Mutating an antibody Fv against an Alistipes demethylase

The target is a demethylase from Alistipes: MAQIVSNEKGFKVIHVETLDMWAIGSPAKCDYCTADMATPDGGYYIAVLNKIYCPQCYKRWLSEACRHPQDAPIEDRNYNTYRQIFYFK

The starting Fv, with its heavy and light chains each numbered sequentially: VH: EVQLVQSGAEVKKPGSSVKVSCKASGGTFSFLGISWVRQAPGQGLEWMGGIYPLADTINYAQKFQGRVTITADESTSTAYMELSSLRSEDTAVYYCARLLLTPESRFIWGQGTLVTVSS VL: NFMLTQPHSVSESPGKTVTISCTRSSGSIGKDPLYWYQQRPGSAPTTVIYRANKRPSGVPDRFSGSIDSSSNSASLTISGLKTEDEADYYCQSPDFSGRRLVFGGGTKLTVL

The two are predicted to dock like this:
């Protein structure tokens, strides 16, 4: 099942599994490298990007990413939509 | 609590069309992917297609391609399935179903809509 | 593209245990999530097992699910059979590559 995951930079991220991606109509392909994410490792929904990355691309992105205060409204809107879809209260 | 409520039973003549509605309610974001499944009398469950508004995609089973149209109205949280060129073998109960992405991650089903095609 | 195959019917006496199989034709049975539904006559299907082996709240613990990788199959096991368990049972799995739902043919359970 989908789970909220933390990171050292405070990005709003949700780990998603095959079933979660199926339910939202995702092709389960990494939005960066196109790797198949219909696997036990799943993928990571990155709210600031509105994209799902495979674990390897997520780790690389997180290491290079910087938070920008101007992105917060978009990140929060995307994140809150997916929290409601995944029924996180 | 999330519920799927379908439109009422219909009697149709061969060659006509039917449009069944499925309204989702009871959640804070009430519209997620909706699948349509039918069951002819004494037969098993048969997937017809599904609509995924967040991904902006619609998928149809090959058997129904060209006869089925699935749409959604997000403002009313309602999905629709229209089946055209009806024949007697299209007599069935038509269900909508939705995967709830709660911790249990289970499908919920509408109550079903009986469509009878007779001359 | 894969199929799910179930026996057409099974029967067993009240109080006994029955197992209903669901065999996947291609790809690993564990690749996609697997569901079991109970359908009583005149009613919509209801979920009795989700994600192969988990019970929704309200489903009796005498219902259980399992996966056998060697036979590439899932099983629904109902112990302590009651007459109310008489129903049709379907396995189902989303087919991610085909973007569709795959249903087993259904198994009629008779409690004699």
């Amino acid at each position: 099942m989908a789970q909220i995951v933390s990171n050292e930079k405070g990005f709003k991220v949700i780990h998603v599994e095959t079933l979660d991606m199926w339910a939202i109509g995702s092709p389960a392909k990494c939005d960066y490298c196109t790797a198949d994410m219909a696997t036990p490792d799943g993928g990571y929904y990155i709210a600031v990007l509105n994209k799902i990355y495979c674990p390897q691309c997520y780790k690389r992105w997180l290491s290079e990413a910087c938070r920008h205060p101007q992105d917060a409204p978009i990140e929060d809107r995307n994140y809150n939509t997916y929290r409601q879809i995944f029924y996180f209260k | 609590e999330v519920q799927l409520v379908q439109s009422g039973a219909e009697v149709k003549k061969p060659g006509s069309s039917v449009k069944v509605s499925c309204k989702a309610s009871g959640g804070t974001f009430s519209f997620l992917g909706i699948s349509w499944v039918r069951q002819a009398p004494g037969q098993g469950l048969e997937w017809m297609g599904g609509i995924y508004p967040l991904a902006d995609t619609i998928n149809y089973a090959q058997k129904f391609q060209g006869r089925v149209t699935i749409t959604a109205d997000e403002s009313t949280s309602t999905a629709y399935m229209e089946l055209s060129s009806l024949r007697s073998e299209d007599t069935a109960v038509y269900y909508c179903a939705r995967l709830l992405l709660t911790p249990e991650s289970r499908f919920i089903w509408g109550q079903g809509t009986l469509v009878t095609v007779s001359s | 593209n894969f199929m799910l195959t179930q026996p057409h019917s099974v029967s067993e006496s009240p109080g006994k245990t029955v197992t209903i199989s669901c065999t996947r034709s291609s790809g690993s049975i564990g690749k996609d999530p697997l569901y079991w539904y109970q359908q009583r006559p005149g009613s919509a299907p209801t979920t009795v097992i989700y994600r192969a082996n988990k019970r929704p709240s309200g489903v009796p613990d005498r219902f259980s699910g399992s996966i056998d990788s060697s036979s590439n199959s899932a099983s629904l096991t109902i112990s302590g059979l009651k007459t109310e368990d008489e129903a049709d049972y379907y396995c189902q799995s989303p087919d991610f590559s085909g973007r569709r739902l795959v249903f087993g043919g259904g198994t009629k359970l008779t409690v004699l």

All structures here are computer models, and the binding outcomes are predicted from them rather than measured.

Round 1. What comes of changing heavy tyrosine 52 to methionine, heavy proline 103 to methionine and light arginine 99 to tyrosine? On the target, Tyr52's partners are Ala23, Ile24 and Gly25, the proline touches Met1, and the arginine meets Pro27 and hydrogen-bonds to the Gly25 and Ser26 backbone. Predicted binding is weaker, so the starting design stays. The complex cannot be modeled reliably, and no single mutation can be blamed.

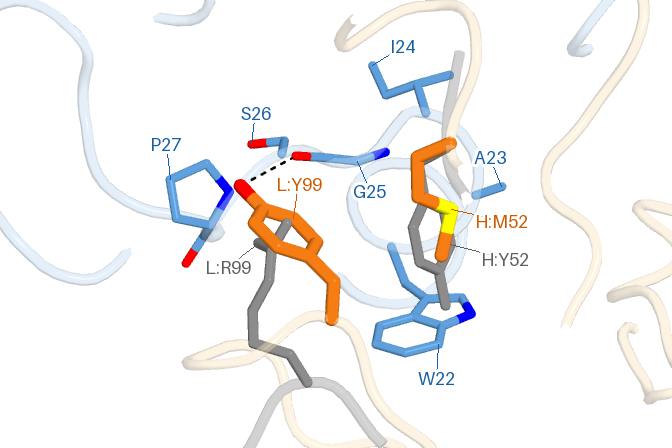
Light arginine 99 to tyrosine and heavy tyrosine 52 to methionine near target Trp22 to Pro27, with old side chains gray, new ones orange and the target blue. Here and below, any dashes link polar atoms that lie close in one sampled model; the description keeps to bonds found in a majority of the models.

Round 2. What about heavy threonine 28 to glutamine, glycine 33 to threonine and tyrosine 52 to arginine? Heavy Thr28 has no lasting contact, Gly33 grazes target Ala23, and Tyr52 lies along target Ala23 to Gly25. The calculation disfavors the set, and it is dropped. The binder's placement is uncertain, though losing the aromatic ring may contribute.

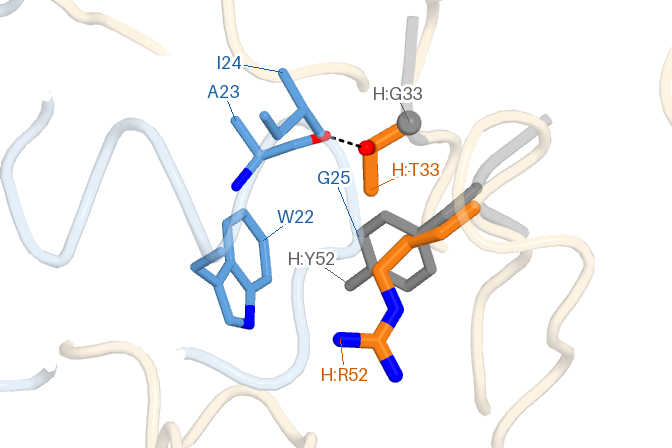
Heavy tyrosine 52 to arginine and glycine 33 to threonine near target Trp22 to Gly25.

Round 3. How does heavy serine 105 to tyrosine fare? This CDR-H3 serine only brushes target Met1 and Leu19. Predicted binding is much stronger, making this the best design so far. The tyrosine rests against target Met1, Leu19 and Asp20, and hydrogen-bonds to Asp20 and the Met1 backbone. Its ring probably fills space that serine leaves open while bringing a hydroxyl within reach of polar partners.

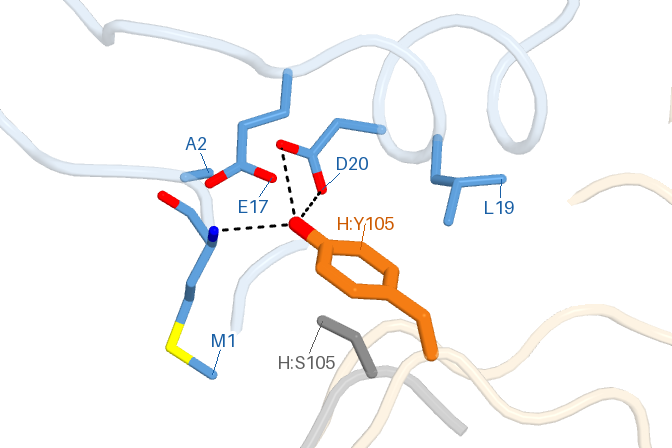
Heavy serine 105 to tyrosine near target Met1, Leu19 and Asp20.

Round 4. What follows from heavy alanine 55 to lysine and leucine 99 to histidine? The alanine touches target Gly25, and the leucine touches target Leu19. The pair is predicted to be very harmful and is discarded. No dependable complex emerges, but a polar ring may suit the nonpolar Leu19 poorly, or lysine may crowd the target loop.

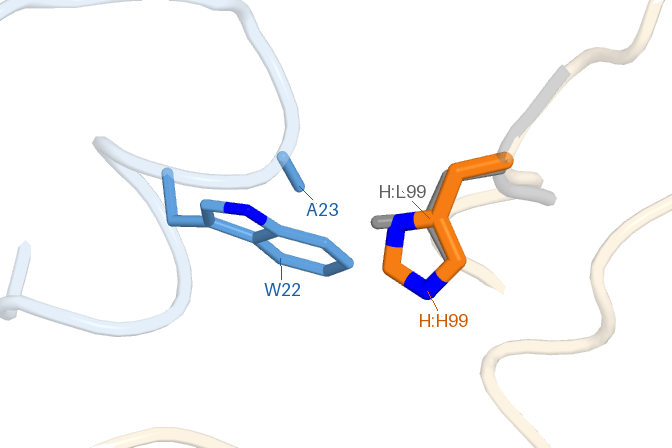
Heavy leucine 99 to histidine near target Trp22 and Ala23, with the old binder laid onto the new pose.

Round 5. What does heavy tyrosine 105 to histidine do? The tyrosine contacts target Met1, Leu19 and Asp20, with hydrogen bonds to the first and last. The mutation is disfavored by the calculation, so tyrosine stays. Histidine still touches Met1 and Leu19 and bonds to Asp20, but the Met1 backbone bond is gone, probably because the side chain is shorter.

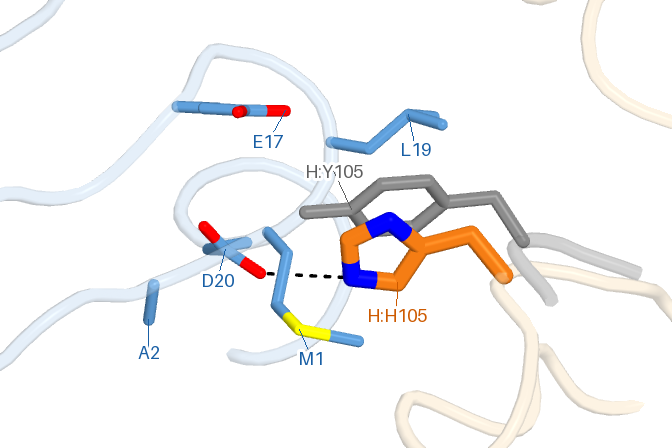
Heavy tyrosine 105 to histidine near target Met1, Leu19 and Asp20.

Round 6. How do heavy phenylalanine 31 to tyrosine, heavy tyrosine 52 to tryptophan and light aspartate 95 to serine fare together? The phenylalanine meets target Thr81 and Ile85, the tyrosine meets Ile24 and Gly25, and the aspartate skims Trp22. The set is predicted to be helpful, and all three are carried forward. Heavy Trp52 adds contact with target Trp22 and a hydrogen bond to its backbone, while heavy Tyr31 has no persistent contact here and light Ser95 still skims Trp22. The larger ring is a plausible contributor, though its effect is not isolated.

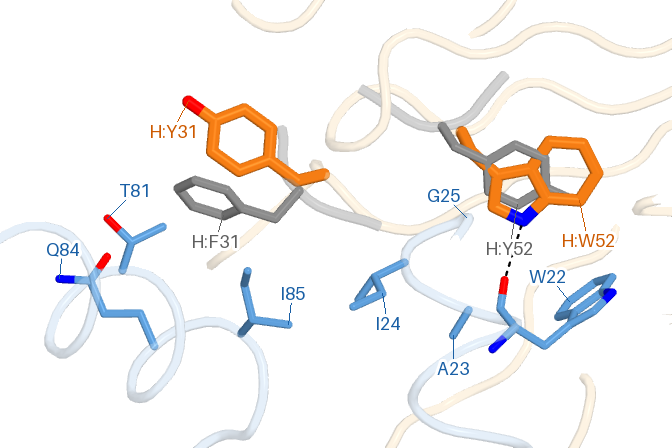
Heavy tyrosine 52 to tryptophan and phenylalanine 31 to tyrosine near target Trp22 to Gly25, Thr81 and Ile85.

Round 7. What happens with heavy alanine 55 to threonine and light proline 33 to tyrosine? The alanine sits against target Gly25, and the proline against Thr18 and Leu19. Predicted binding is about the same, and neither is kept. Threonine hydrogen-bonds to the target Ile24 backbone and tyrosine to Thr18. Losses elsewhere, including the salt bridge from light Lys31 to target Asp36, may offset these gains.

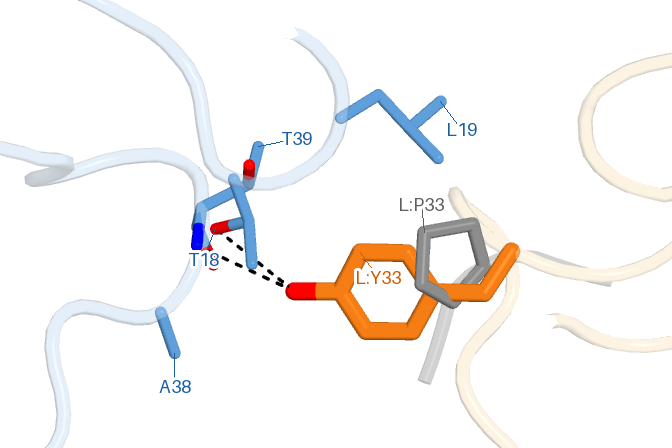
Light proline 33 to tyrosine near target Thr18 and Leu19.

Round 8. What of heavy tryptophan 52 to phenylalanine, heavy proline 103 to glutamate and light lysine 31 to threonine? The tryptophan contacts target Trp22, Ile24 and Gly25, the proline touches Met1, and the lysine pairs with Asp36. The set is predicted to be harmless but brings no gain, so it is left out. Phenylalanine keeps only the Trp22 contact, without the hydrogen bond, glutamate still meets Met1, and the salt bridge disappears. Those bonds may be dispensable, or new contacts from light Phe96 and Arg99 may compensate.

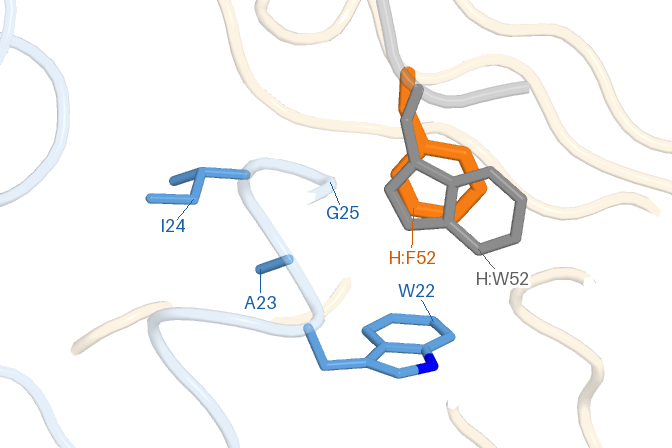
Heavy tryptophan 52 to phenylalanine near target Trp22 to Gly25.

Round 9. Where do heavy phenylalanine 29 to glutamine and light arginine 99 to methionine lead? The phenylalanine now hardly reaches target Ile85, while the arginine touches Gly25 and bonds to its backbone. The calculation favors the pair, which joins the best design so far. Glutamine makes no lasting contact, whereas methionine lies across target Trp22, Gly25, Ser26 and Pro27. A flexible nonpolar chain may suit the surface between these two rings, although either mutation could contribute.

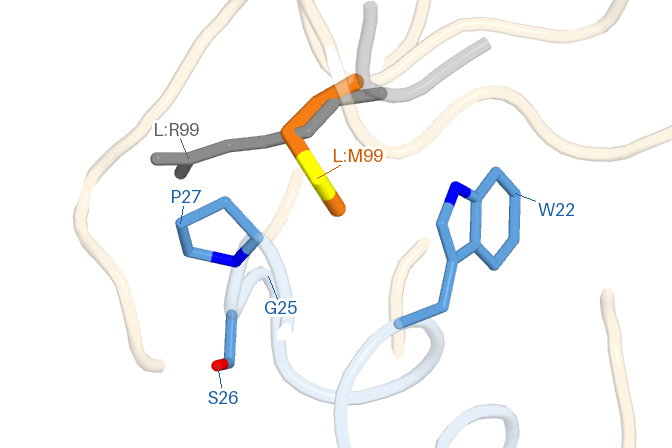
Light arginine 99 to methionine near target Trp22, Gly25, Ser26 and Pro27.

Round 10. What is the effect of light arginine 51 to threonine and leucine 101 to lysine? The arginine forms a salt bridge with target Glu17 and touches Leu19, and the leucine rests on Trp22. Predicted binding is far weaker, and both are dropped. The binder shifts, threonine only grazes Leu19, and lysine finds no steady partner. Heavy Trp52 and Leu99 also lose their packing against target Trp22. The missing charge pair, the loss of nonpolar cover, or both are likely responsible.

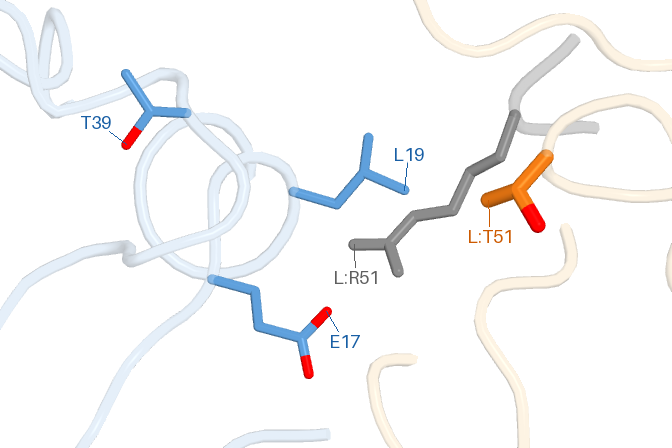
Light arginine 51 to threonine near target Glu17, Leu19 and Thr39.

Round 11. How does light phenylalanine 96 to valine compare? The ring contacts target Thr18, Trp22, Pro27 and Ala28. The calculation sees little difference, and phenylalanine stays. Valine reaches the same residues, suggesting that a smaller nonpolar group is enough here.

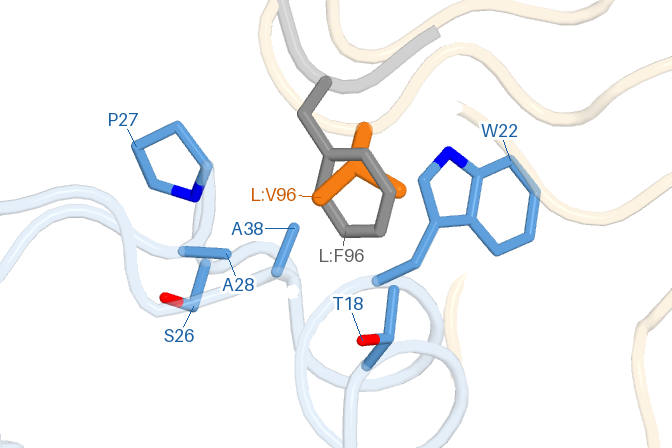
Light phenylalanine 96 to valine near target Thr18, Trp22, Pro27 and Ala28.

Round 12. What about light serine 95 to tryptophan with phenylalanine 96 to tyrosine? The serine's backbone now hydrogen-bonds to target Trp22, and the phenylalanine touches Thr18, Trp22, Pro27 and Ala28. This pair is predicted to be harmful and is set aside. Tryptophan loses the hydrogen bond, and tyrosine trades target Pro27 and Ala28 for Leu19 and Ala38. The added bulk may disturb how CDR-L3 sits.

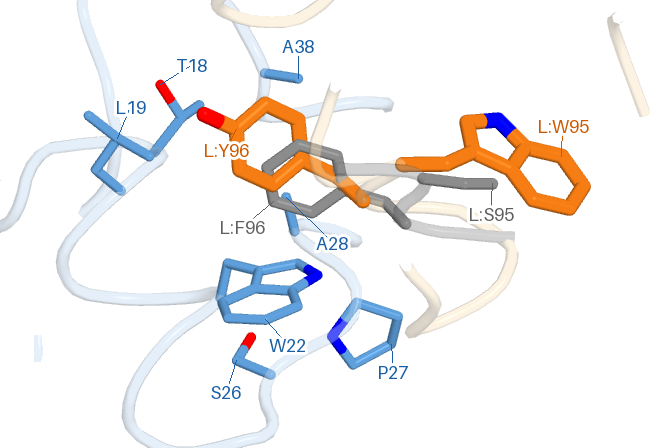
Light phenylalanine 96 to tyrosine and serine 95 to tryptophan near target Thr18, Leu19, Trp22 and Pro27.

Round 13. What does heavy tryptophan 52 to arginine do by itself? The tryptophan covers target Trp22, Ile24 and Gly25 and bonds to the Trp22 backbone. The calculation strongly disfavors the mutation, so tryptophan remains. Arginine keeps these contacts, so they do not explain the result. Nearby, however, heavy Gly33 loses its backbone hydrogen bond with target Ala23, and heavy Leu32 and Ala55 lose contacts. A flexible, charged side chain may support this region less well than an aromatic ring.

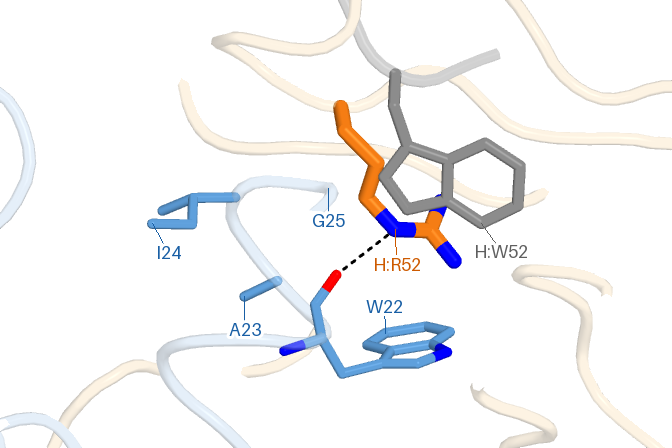
Heavy tryptophan 52 to arginine near target Trp22 to Gly25.

Round 14. How does light proline 33 to histidine turn out? The proline lies against target Leu19. Predicted binding is essentially unchanged, and proline is retained. Histidine keeps that contact, and the salt bridge from light Lys31 to target Asp36 is lost, apparently at little cost.

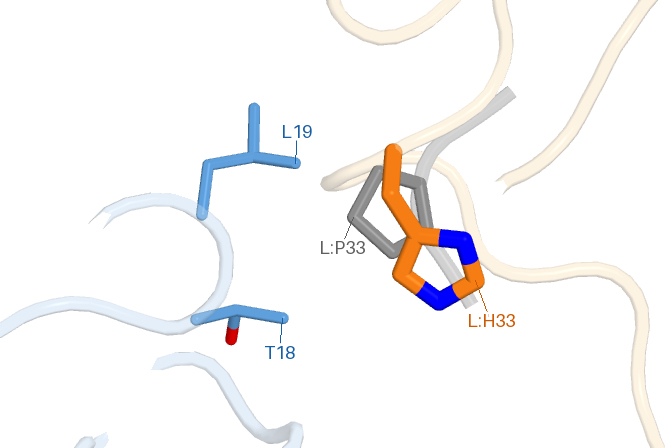
Light proline 33 to histidine near target Thr18 and Leu19.

Round 15. What comes of heavy leucine 54 to aspartate, heavy leucine 101 to isoleucine and light phenylalanine 96 to tyrosine? The first leucine touches target Ile24 and Ile85, the second Asp20, Ala23, Ile85 and Phe86, and the phenylalanine Thr18, Trp22, Pro27 and Ala28. Predicted binding is much weaker, and none is kept. Aspartate exchanges the nonpolar contacts for a hydrogen bond to target Tyr82, isoleucine retains only Phe86, and tyrosine bonds to the Thr18 backbone but leaves Pro27. Uncovering the hydrophobic patch around Ile85 is a likely cause, though the three effects cannot be separated.

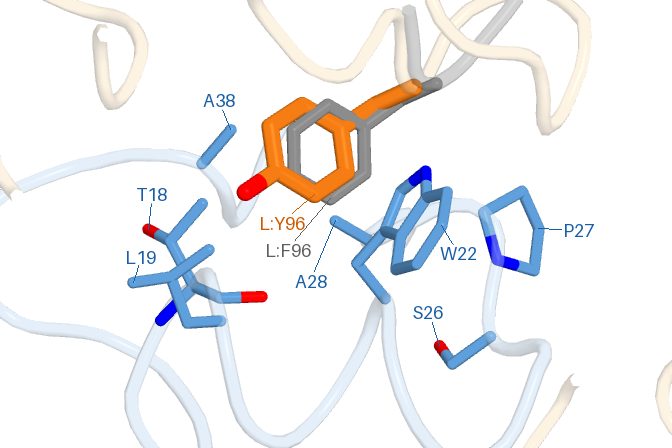
Light phenylalanine 96 to tyrosine near target Thr18, Trp22, Ala28 and Ala38.

The best design overall comes from round 9, with a confidently modeled interface and far stronger predicted binding than the start. It carries heavy Gln29, Tyr31, Trp52 and Tyr105, and light Ser95 and Met99: VH: EVQLVQSGAEVKKPGSSVKVSCKASGGTQSYLGISWVRQAPGQGLEWMGGIWPLADTINYAQKFQGRVTITADESTSTAYMELSSLRSEDTAVYYCARLLLTPEYRFIWGQGTLVTVSS VL: NFMLTQPHSVSESPGKTVTISCTRSSGSIGKDPLYWYQQRPGSAPTTVIYRANKRPSGVPDRFSGSIDSSSNSASLTISGLKTEDEADYYCQSPSFSGMRLVFGGGTKLTVL

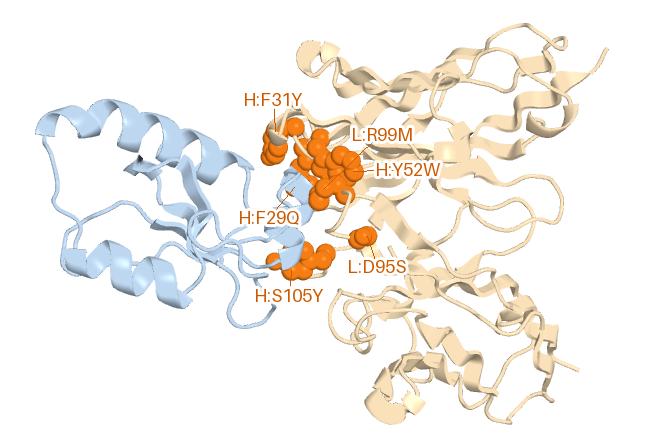
The whole final complex, with the target pale blue, the binder pale orange and side chains that differ from the start as orange spheres.

What does this target want from a binder? The predictions favor mostly nonpolar cover over its helix from Thr18 to Ile24, the following loop, and Ile85 and Phe86. The clearest preference is for tyrosine at heavy 105, which reaches target Asp20 and the Met1 backbone. They also favor an aromatic ring at heavy 52 and, less certainly, methionine at light 99. Grouped mutations suggest keeping the leucines at heavy 54, 99 and 101 and light 101, along with light Arg51 opposite target Glu17. Light 33 tolerates histidine, and light 96 tolerates valine.

The predictions disfavor arginine at heavy 52 and the shorter serine or histidine at heavy 105. They also argue, less directly, against charged or polar replacements for those leucines and extra bulk at light 95 and 96. Added hydrogen bonds do not ensure a predicted gain when the surrounding contacts suffer.